# Minibinder mutations against a restriction modification specificity protein

The target is a restriction modification system DNA specificity domain-containing protein from Bacteroidota, or possibly one domain of it.

Target sequence: MKTTINKNQNIPPIRFPEFTGEWEKKKLGEVATNKSGKYNPEKESSSVKCIELEHLSSETGQLIGYIDGKKSGSIKNTFEKGDVLFGKLRPYLKKYLLAPFDGVCSSEIWVLKGMKISNDFLYRIVQTDRFIDLANQSSGSKMPRADWNVIEKGVFSFPSLPEQTKIASFLTAVDEKIQALKQKEKRAGAIQKRGDAEDILSAP

Starting binder sequence: MSKKEKKELIKEEFELWKKYKEAFKLFLKSKKPSSYFELLIDPLKILVNRIPDPEVKKIIKKDANKLIKKIKKKE

Here is the predicted structure of the unmutated complex.
Amino acid sequence: MKTTINKNQNIPPIRFPEFTGEWEKKKLGEVATNKSGKYNPEKESSSVKCIELEHLSSETGQLIGYIDGKKSGSIKNTFEKGDVLFGKLRPYLKKYLLAPFDGVCSSEIWVLKGMKISNDFLYRIVQTDRFIDLANQSSGSKMPRADWNVIEKGVFSFPSLPEQTKIASFLTAVDEKIQALKQKEKRAGAIQKRGDAEDILSAP
Amino acid sequence: MSKKEKKELIKEEFELWKKYKEAFKLFLKSKKPSSYFELLIDPLKILVNRIPDPEVKKIIKKDANKLIKKIKKKE
Repeated sequence: MKTTINKNQNIPPIRFPEFTGEWEKKKLGEVATNKSGKYNPEKESSSVKCIELEHLSSETGQLIGYIDGKKSGSIKNTFEKGDVLFGKLRPYLKKYLLAPFDGVCSSEIWVLKGMKISNDFLYRIVQTDRFIDLANQSSGSKMPRADWNVIEKGVFSFPSLPEQTKIASFLTAVDEKIQALKQKEKRAGAIQKRGDAEDILSAP
Repeated sequence: MSKKEKKELIKEEFELWKKYKEAFKLFLKSKKPSSYFELLIDPLKILVNRIPDPEVKKIIKKDANKLIKKIKKKE
């Protein structure tokens, strides 16, 4: 048995067996940014895929559409495939996506990037109740918006990049299998009306 | 879709759950909470929301809720 006397006890009790080091506590803003490039449709002639908030399915991490960004009249955020998109408007709707292509998105959608962490791992962080709770700390408004100044000060625990990759790859494999099953159901005809998310999330 | 095709799709959905439930059980052996555990529990809730067949989803929801409750008891 390998027992270590730990002075900073942030070691998961169960993990993939090849990993042994401590996880490091950091503020999210030390390892991720919400800064992105801009797209001005008045200055661009090329067609571009544009994701609006309505194209992000709540609580599923799924993209349900996009439009041609040339038809938009407002400034957009730019993103690349693999960036983490998070809807900052009404964050309780839990609209997030690992970008499946390059494109632009609504100014109400943050383009998050890891600076010293994997984007695939960051995508899982934004799905946690802890992240969503920080995003919901605006109060009293009909149209609350997440505040990056609050979120960036949130403390999370981070493993090494190889361990981040292993964790994220496992979760992505689950997502890919579910997507494959969903596509088989689509090709076979009708997609049954899905159960409501509130049934699953009845626990606070 | 034929009855045969539907039955096979349902089998694949349960087999997927069985595989990831077995992997997930490695995380259930812990007596101490960890950040690793939160990274699995919250995506598990998302997984259940995405299961296409409503009857399979219902069964897997119950199984997932049992696992989550069992984990929280250890805390």

All structures and binding effects described here are computed, and none has been measured.

## E13T/Y36L

E13T/Y36L lowers predicted affinity, so the starting design remains the baseline. The mutations remove a charge from the binder's first helix and an aromatic ring from its second. Neither design is placed reliably on the target, so contacts cannot explain the difference.

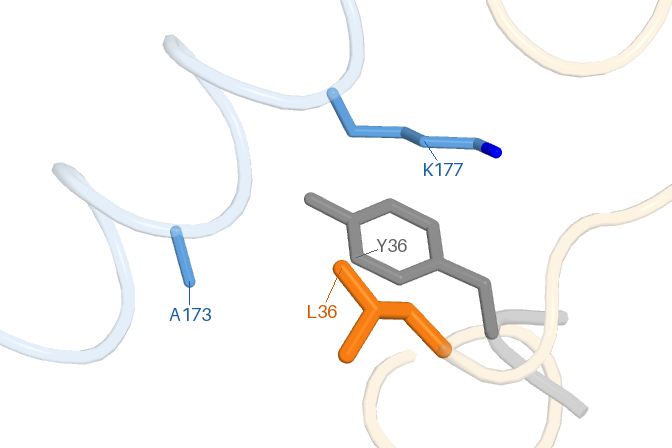
Y36L near target A173 and K177, with the old binder laid onto the new pose; in close-ups the old side chain is gray, the new one orange and target residues blue. In every panel, a dashed line is a polar contact in that particular model; the text follows the consensus of the predictions, so the two can differ.

## P33Q/D53S

The calculation favors P33Q/D53S, which becomes the baseline. The binder now takes a defined position, although neither Q33 in the second helix nor S53 in a loop touches the target consistently. The benefit may be indirect, perhaps through backbone shape or the loss of a negative charge.

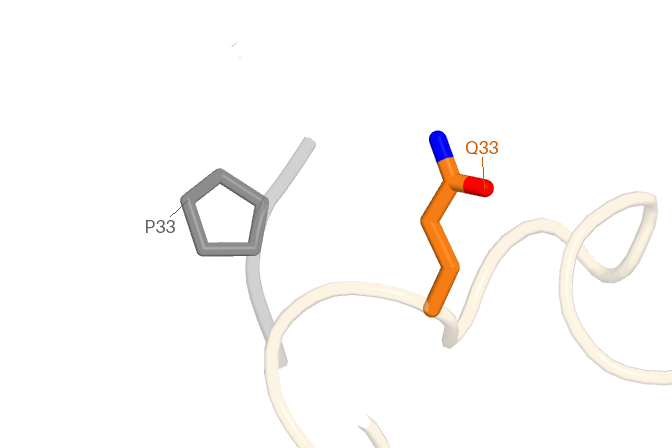
P33Q, with the old binder laid onto the new pose and no target residue close enough to draw.

## L9Y

L9Y is expected to reduce affinity and is dropped. In the binder's first helix, L9 rests against target L181, K184 and E185; with tyrosine there, the binding arrangement becomes uncertain. A large ring with a hydroxyl probably fits this helical surface less well than leucine.

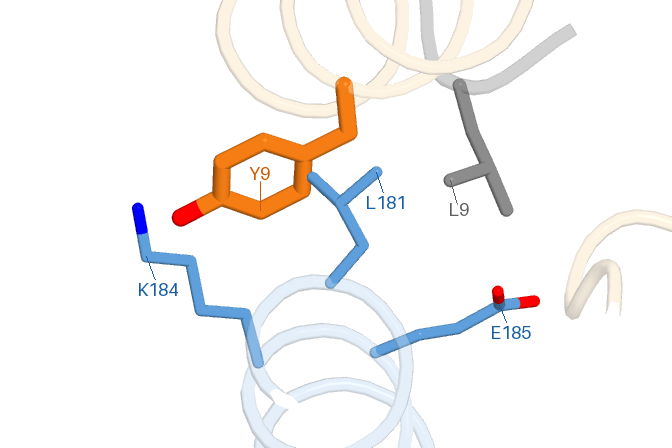
L9Y with target L181, K184 and E185.

## I46V

With I46V, predicted affinity is higher, and the mutant becomes the baseline. Valine, in the second helix, keeps isoleucine's contacts with target T60, Y96 and Q127, but the binder repositions. Binder P43 meets target R124 and binder N49 hydrogen-bonds to the backbone of target E59, while binder R50 loses its bond to the backbone of target D175. Removing one methyl group may let the helix seat more comfortably.

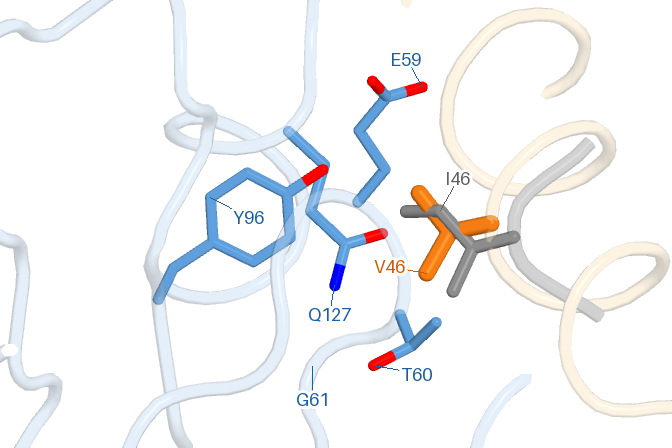
I46V with target E59, T60, G61, Y96 and Q127.

## K31L/V46R

K31L/V46R is strongly disfavored by the calculation and is discarded. Leucine replaces a loop lysine that hydrogen-bonds to the backbone of target F19, and arginine puts a long, charged chain where valine sits against target T60, Y96 and Q127. The mutant has no dependable placement, and either mutation could be responsible.

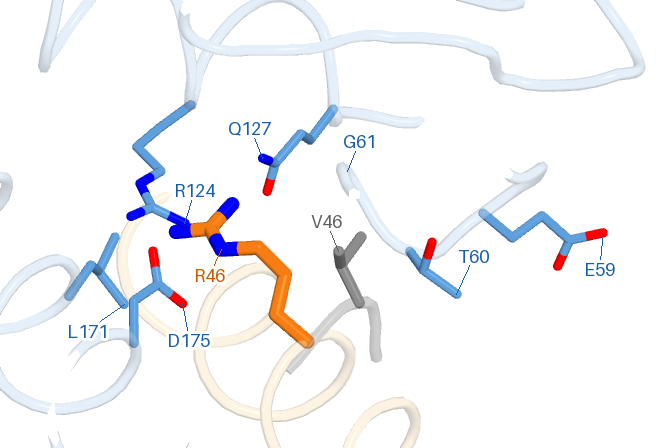
V46R, laid onto the earlier design's pose, with target E59, T60, R124, Q127 and neighbors.

## A23E/F27V

A23E/F27V is expected to enhance affinity and is carried forward. Both sites lie in the binder's first helix. E23 keeps alanine's contact with target F170 and also reaches target I14, while V27 meets I14 in place of the ring's contact with target F16. Binder F14 also gains target A197, I200 and L201. The longer and shorter side chains may together fit better around I14, but their contributions cannot be separated.

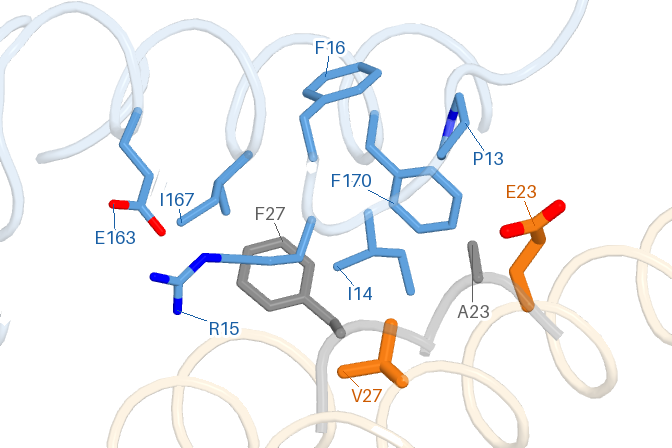
A23E/F27V with target P13, I14, F16, F170 and neighbors.

## Q33F/V46L

Predicted affinity is much lower for Q33F/V46L, leaving the baseline unchanged. In that baseline, binder Q33 lies against target W23 and hydrogen-bonds to it, a bond phenylalanine cannot reproduce. Leucine adds bulk and different branching beside target T60, Y96 and Q127. Crowding there would agree with I46V, but the mutant's position is too uncertain to confirm it.

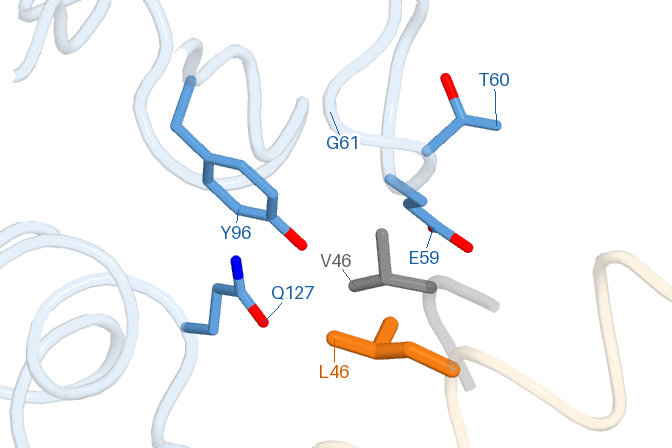
V46L with target E59, T60, G61, Y96 and Q127.

## Y20I/R50Q

Y20I/R50Q is favored by the calculation and becomes the baseline. In the first helix, I20 keeps tyrosine's contact with target V174 but leaves F170. In the second, Q50 gives up arginine's salt bridge to target D175, keeps a hydrogen bond to target Q179, and adds bonds to target K182 and the T60 backbone. A neutral amide can both donate and accept, which may suit these partners.

The binder also shifts. Its E12, L39 and L44 gain target K177, I167 and L171, respectively, while its F14 leaves target A197 and I200 and its K45 loses a salt bridge to target D129.

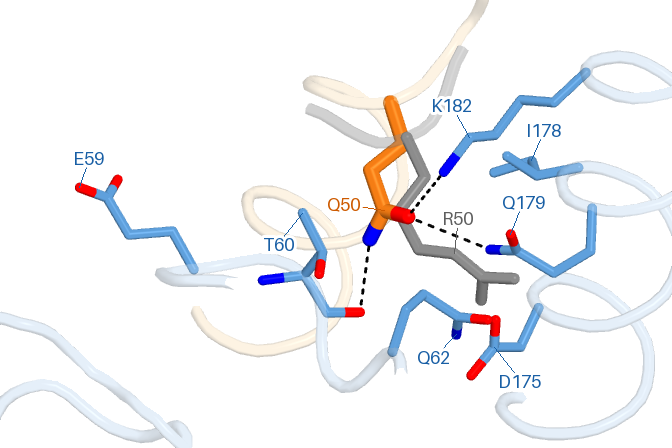
R50Q with target T60, D175, Q179, K182 and neighbors.

## E13M/L39A

A large reduction in affinity is expected from E13M/L39A, which is not kept. Binder position 13 only grazes target L181, before and after. L39, in the second helix, contacts target W23, F121, R124, I125 and I167, whereas alanine reaches only F121. The binder moves, and its E23 loses a hydrogen bond to the target's I14 backbone. Underfilling the largely hydrophobic site around position 39 is the likelier cause.

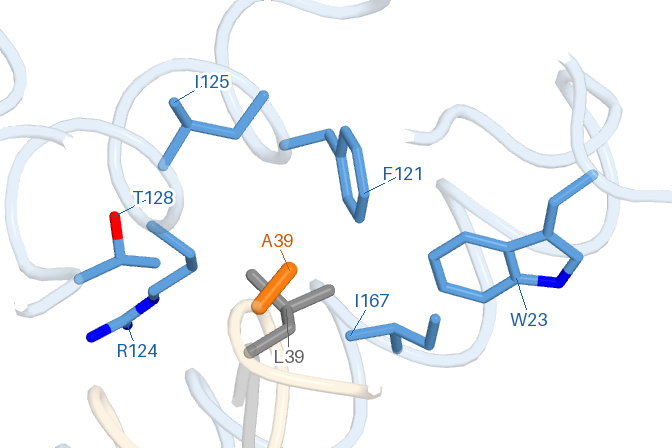
L39A with target W23, F121, R124, I125, T128 and I167.

## L16Y/P52D

The calculation strongly disfavors L16Y/P52D, so the baseline stands. In the first helix, tyrosine trades leucine's contacts with target I11 and I178 for V174, keeping K177. Loop residue P52 sits against target L181, K182 and E185, but aspartate only skims the last two. The binder shifts, plausibly because both nonpolar contacts along this target helix are disturbed.

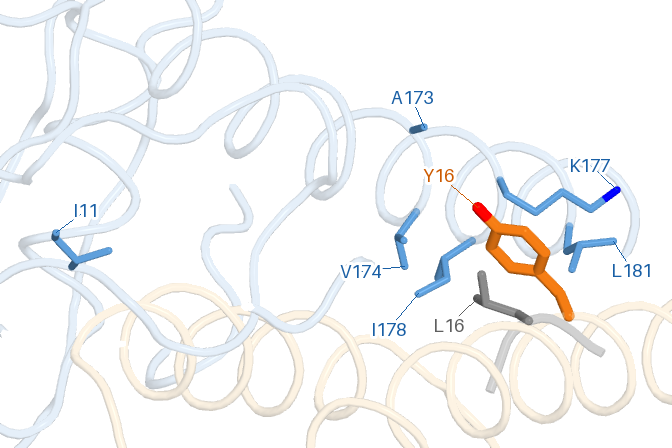
L16Y with target I11, V174, K177, I178 and neighbors.

## K32P/Q50R

K32P/Q50R gives lower predicted affinity and is set aside. Proline removes the loop lysine's salt bridge to target E22. Arginine regains the salt bridge to target D175 but loses glutamine's hydrogen bonds to target K182 and the T60 backbone. The pairing of binder E12 with target K177 also disappears. The result fits a preference for glutamine, though K32P could contribute.

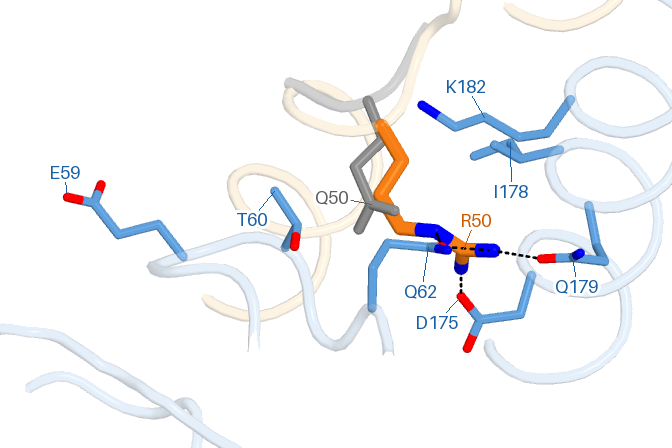
Q50R with target T60, D175, Q179, K182 and neighbors.

## L39E/P43L

For L39E/P43L, predicted affinity is far lower, and the mutant is dropped. Glutamate leaves the site around target W23, F121 and I125, making only marginal contact with T128, R130 and F156. One turn along the binder helix, L43 keeps proline's contact with target R124 but exchanges L171 for T128. The binder moves, and its Y36 loses a hydrogen bond to target E163. A charge probably suits the hydrophobic site poorly, although P43L may share the cost.

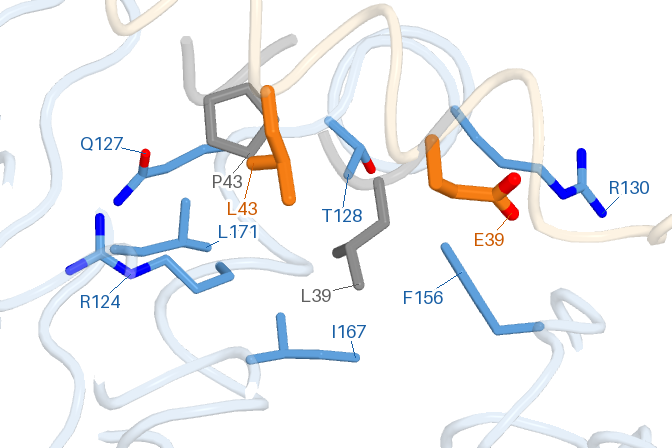
L39E/P43L with target R124, T128, R130, F156, L171 and neighbors.

## Y36L/L47F

Y36L/L47F is disfavored by the calculation and is not retained. In the second helix, L36 keeps target W23 and I167 and gains I14, but loses F16 and tyrosine's hydrogen bond to E163. F47 touches target V174 without leucine's contact to D175, and binder L44 leaves target L171. The missing hydroxyl, the bulkier residue at 47 or both may loosen the fit.

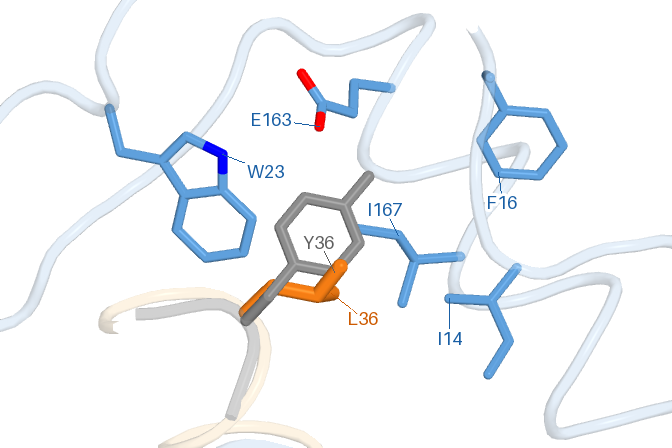
Y36L with target I14, F16, W23, E163 and I167.

## K19E/Q50K

K19E/Q50K is expected to reduce affinity, so the baseline stays. Binder K19, in the first helix, has only faint contacts; glutamate there forms a salt bridge with target K177, but binder E12 loses its own bridge to that lysine. K50 pairs with target D175 while giving up glutamine's hydrogen bonds. The new charge pairs apparently do not repay what they displace.

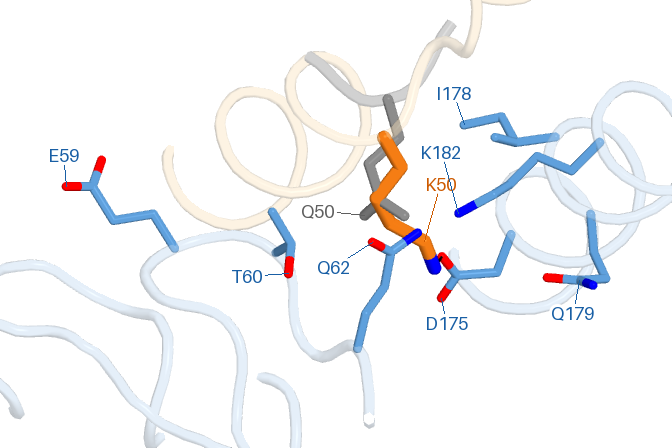
Q50K with target T60, Q62, D175, Q179, K182 and neighbors.

## K6R/L39I

Predicted affinity is higher with K6R/L39I, which becomes the baseline. Position 6, in the first helix, has no persistent target contact with either side chain. I39 keeps target W23, F121, R124 and I125 and loses I167. Isoleucine preserves leucine's size and hydrophobicity, but the contacts do not explain the gain.

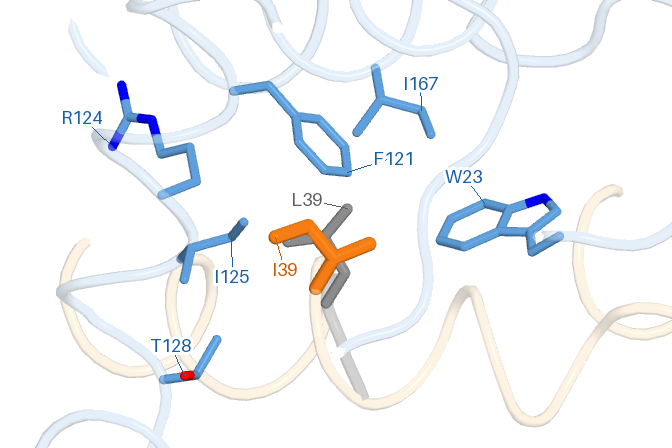
L39I with target W23, F121, R124, I125, T128 and I167.

## The final design

The best design overall carries K6R/Y20I/A23E/F27V/P33Q/L39I/I46V/R50Q/D53S. Its predicted affinity is far higher than that of the start, and its interface is modelled with confidence.

Final binder sequence: MSKKERKELIKEEFELWKKIKEEFKLVLKSKKQSSYFEILIDPLKVLVNQIPSPEVKKIIKKDANKLIKKIKKKE

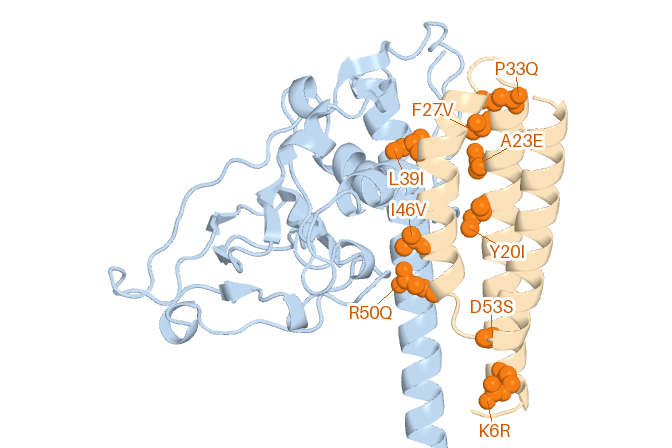
The whole final complex, with the target pale blue, the binder pale orange and side chains that differ from the start as orange spheres.

## What the predictions favor against this target

The predictions favor aliphatic side chains along the target helix running from F170 to E185, supplied by binder L9, L16, I20, L40, L44 and L47, together with P43 and P52. Binder position 39 is best served by isoleucine or leucine against target W23, F121, R124 and I125. Valine is preferred at binder position 46, although it has no clear contact in the final model.

Polar contacts surround this core. Binder Q50 bonds to target T60, Q179 and K182, binder Y36 to target E163, and binder E23 to the target's I14 backbone. Binder E12 forms salt bridges with target K177 and K184.

On the binder, the calculation disfavors aromatic rings at 9, 16 and 47, alanine or glutamate at 39, anything tried that is larger than valine at 46, and positive charge at 50, even when it pairs with target D175. Only L9Y and I46V are tested alone, so the other preferences remain inferences from paired mutations and modelled contacts.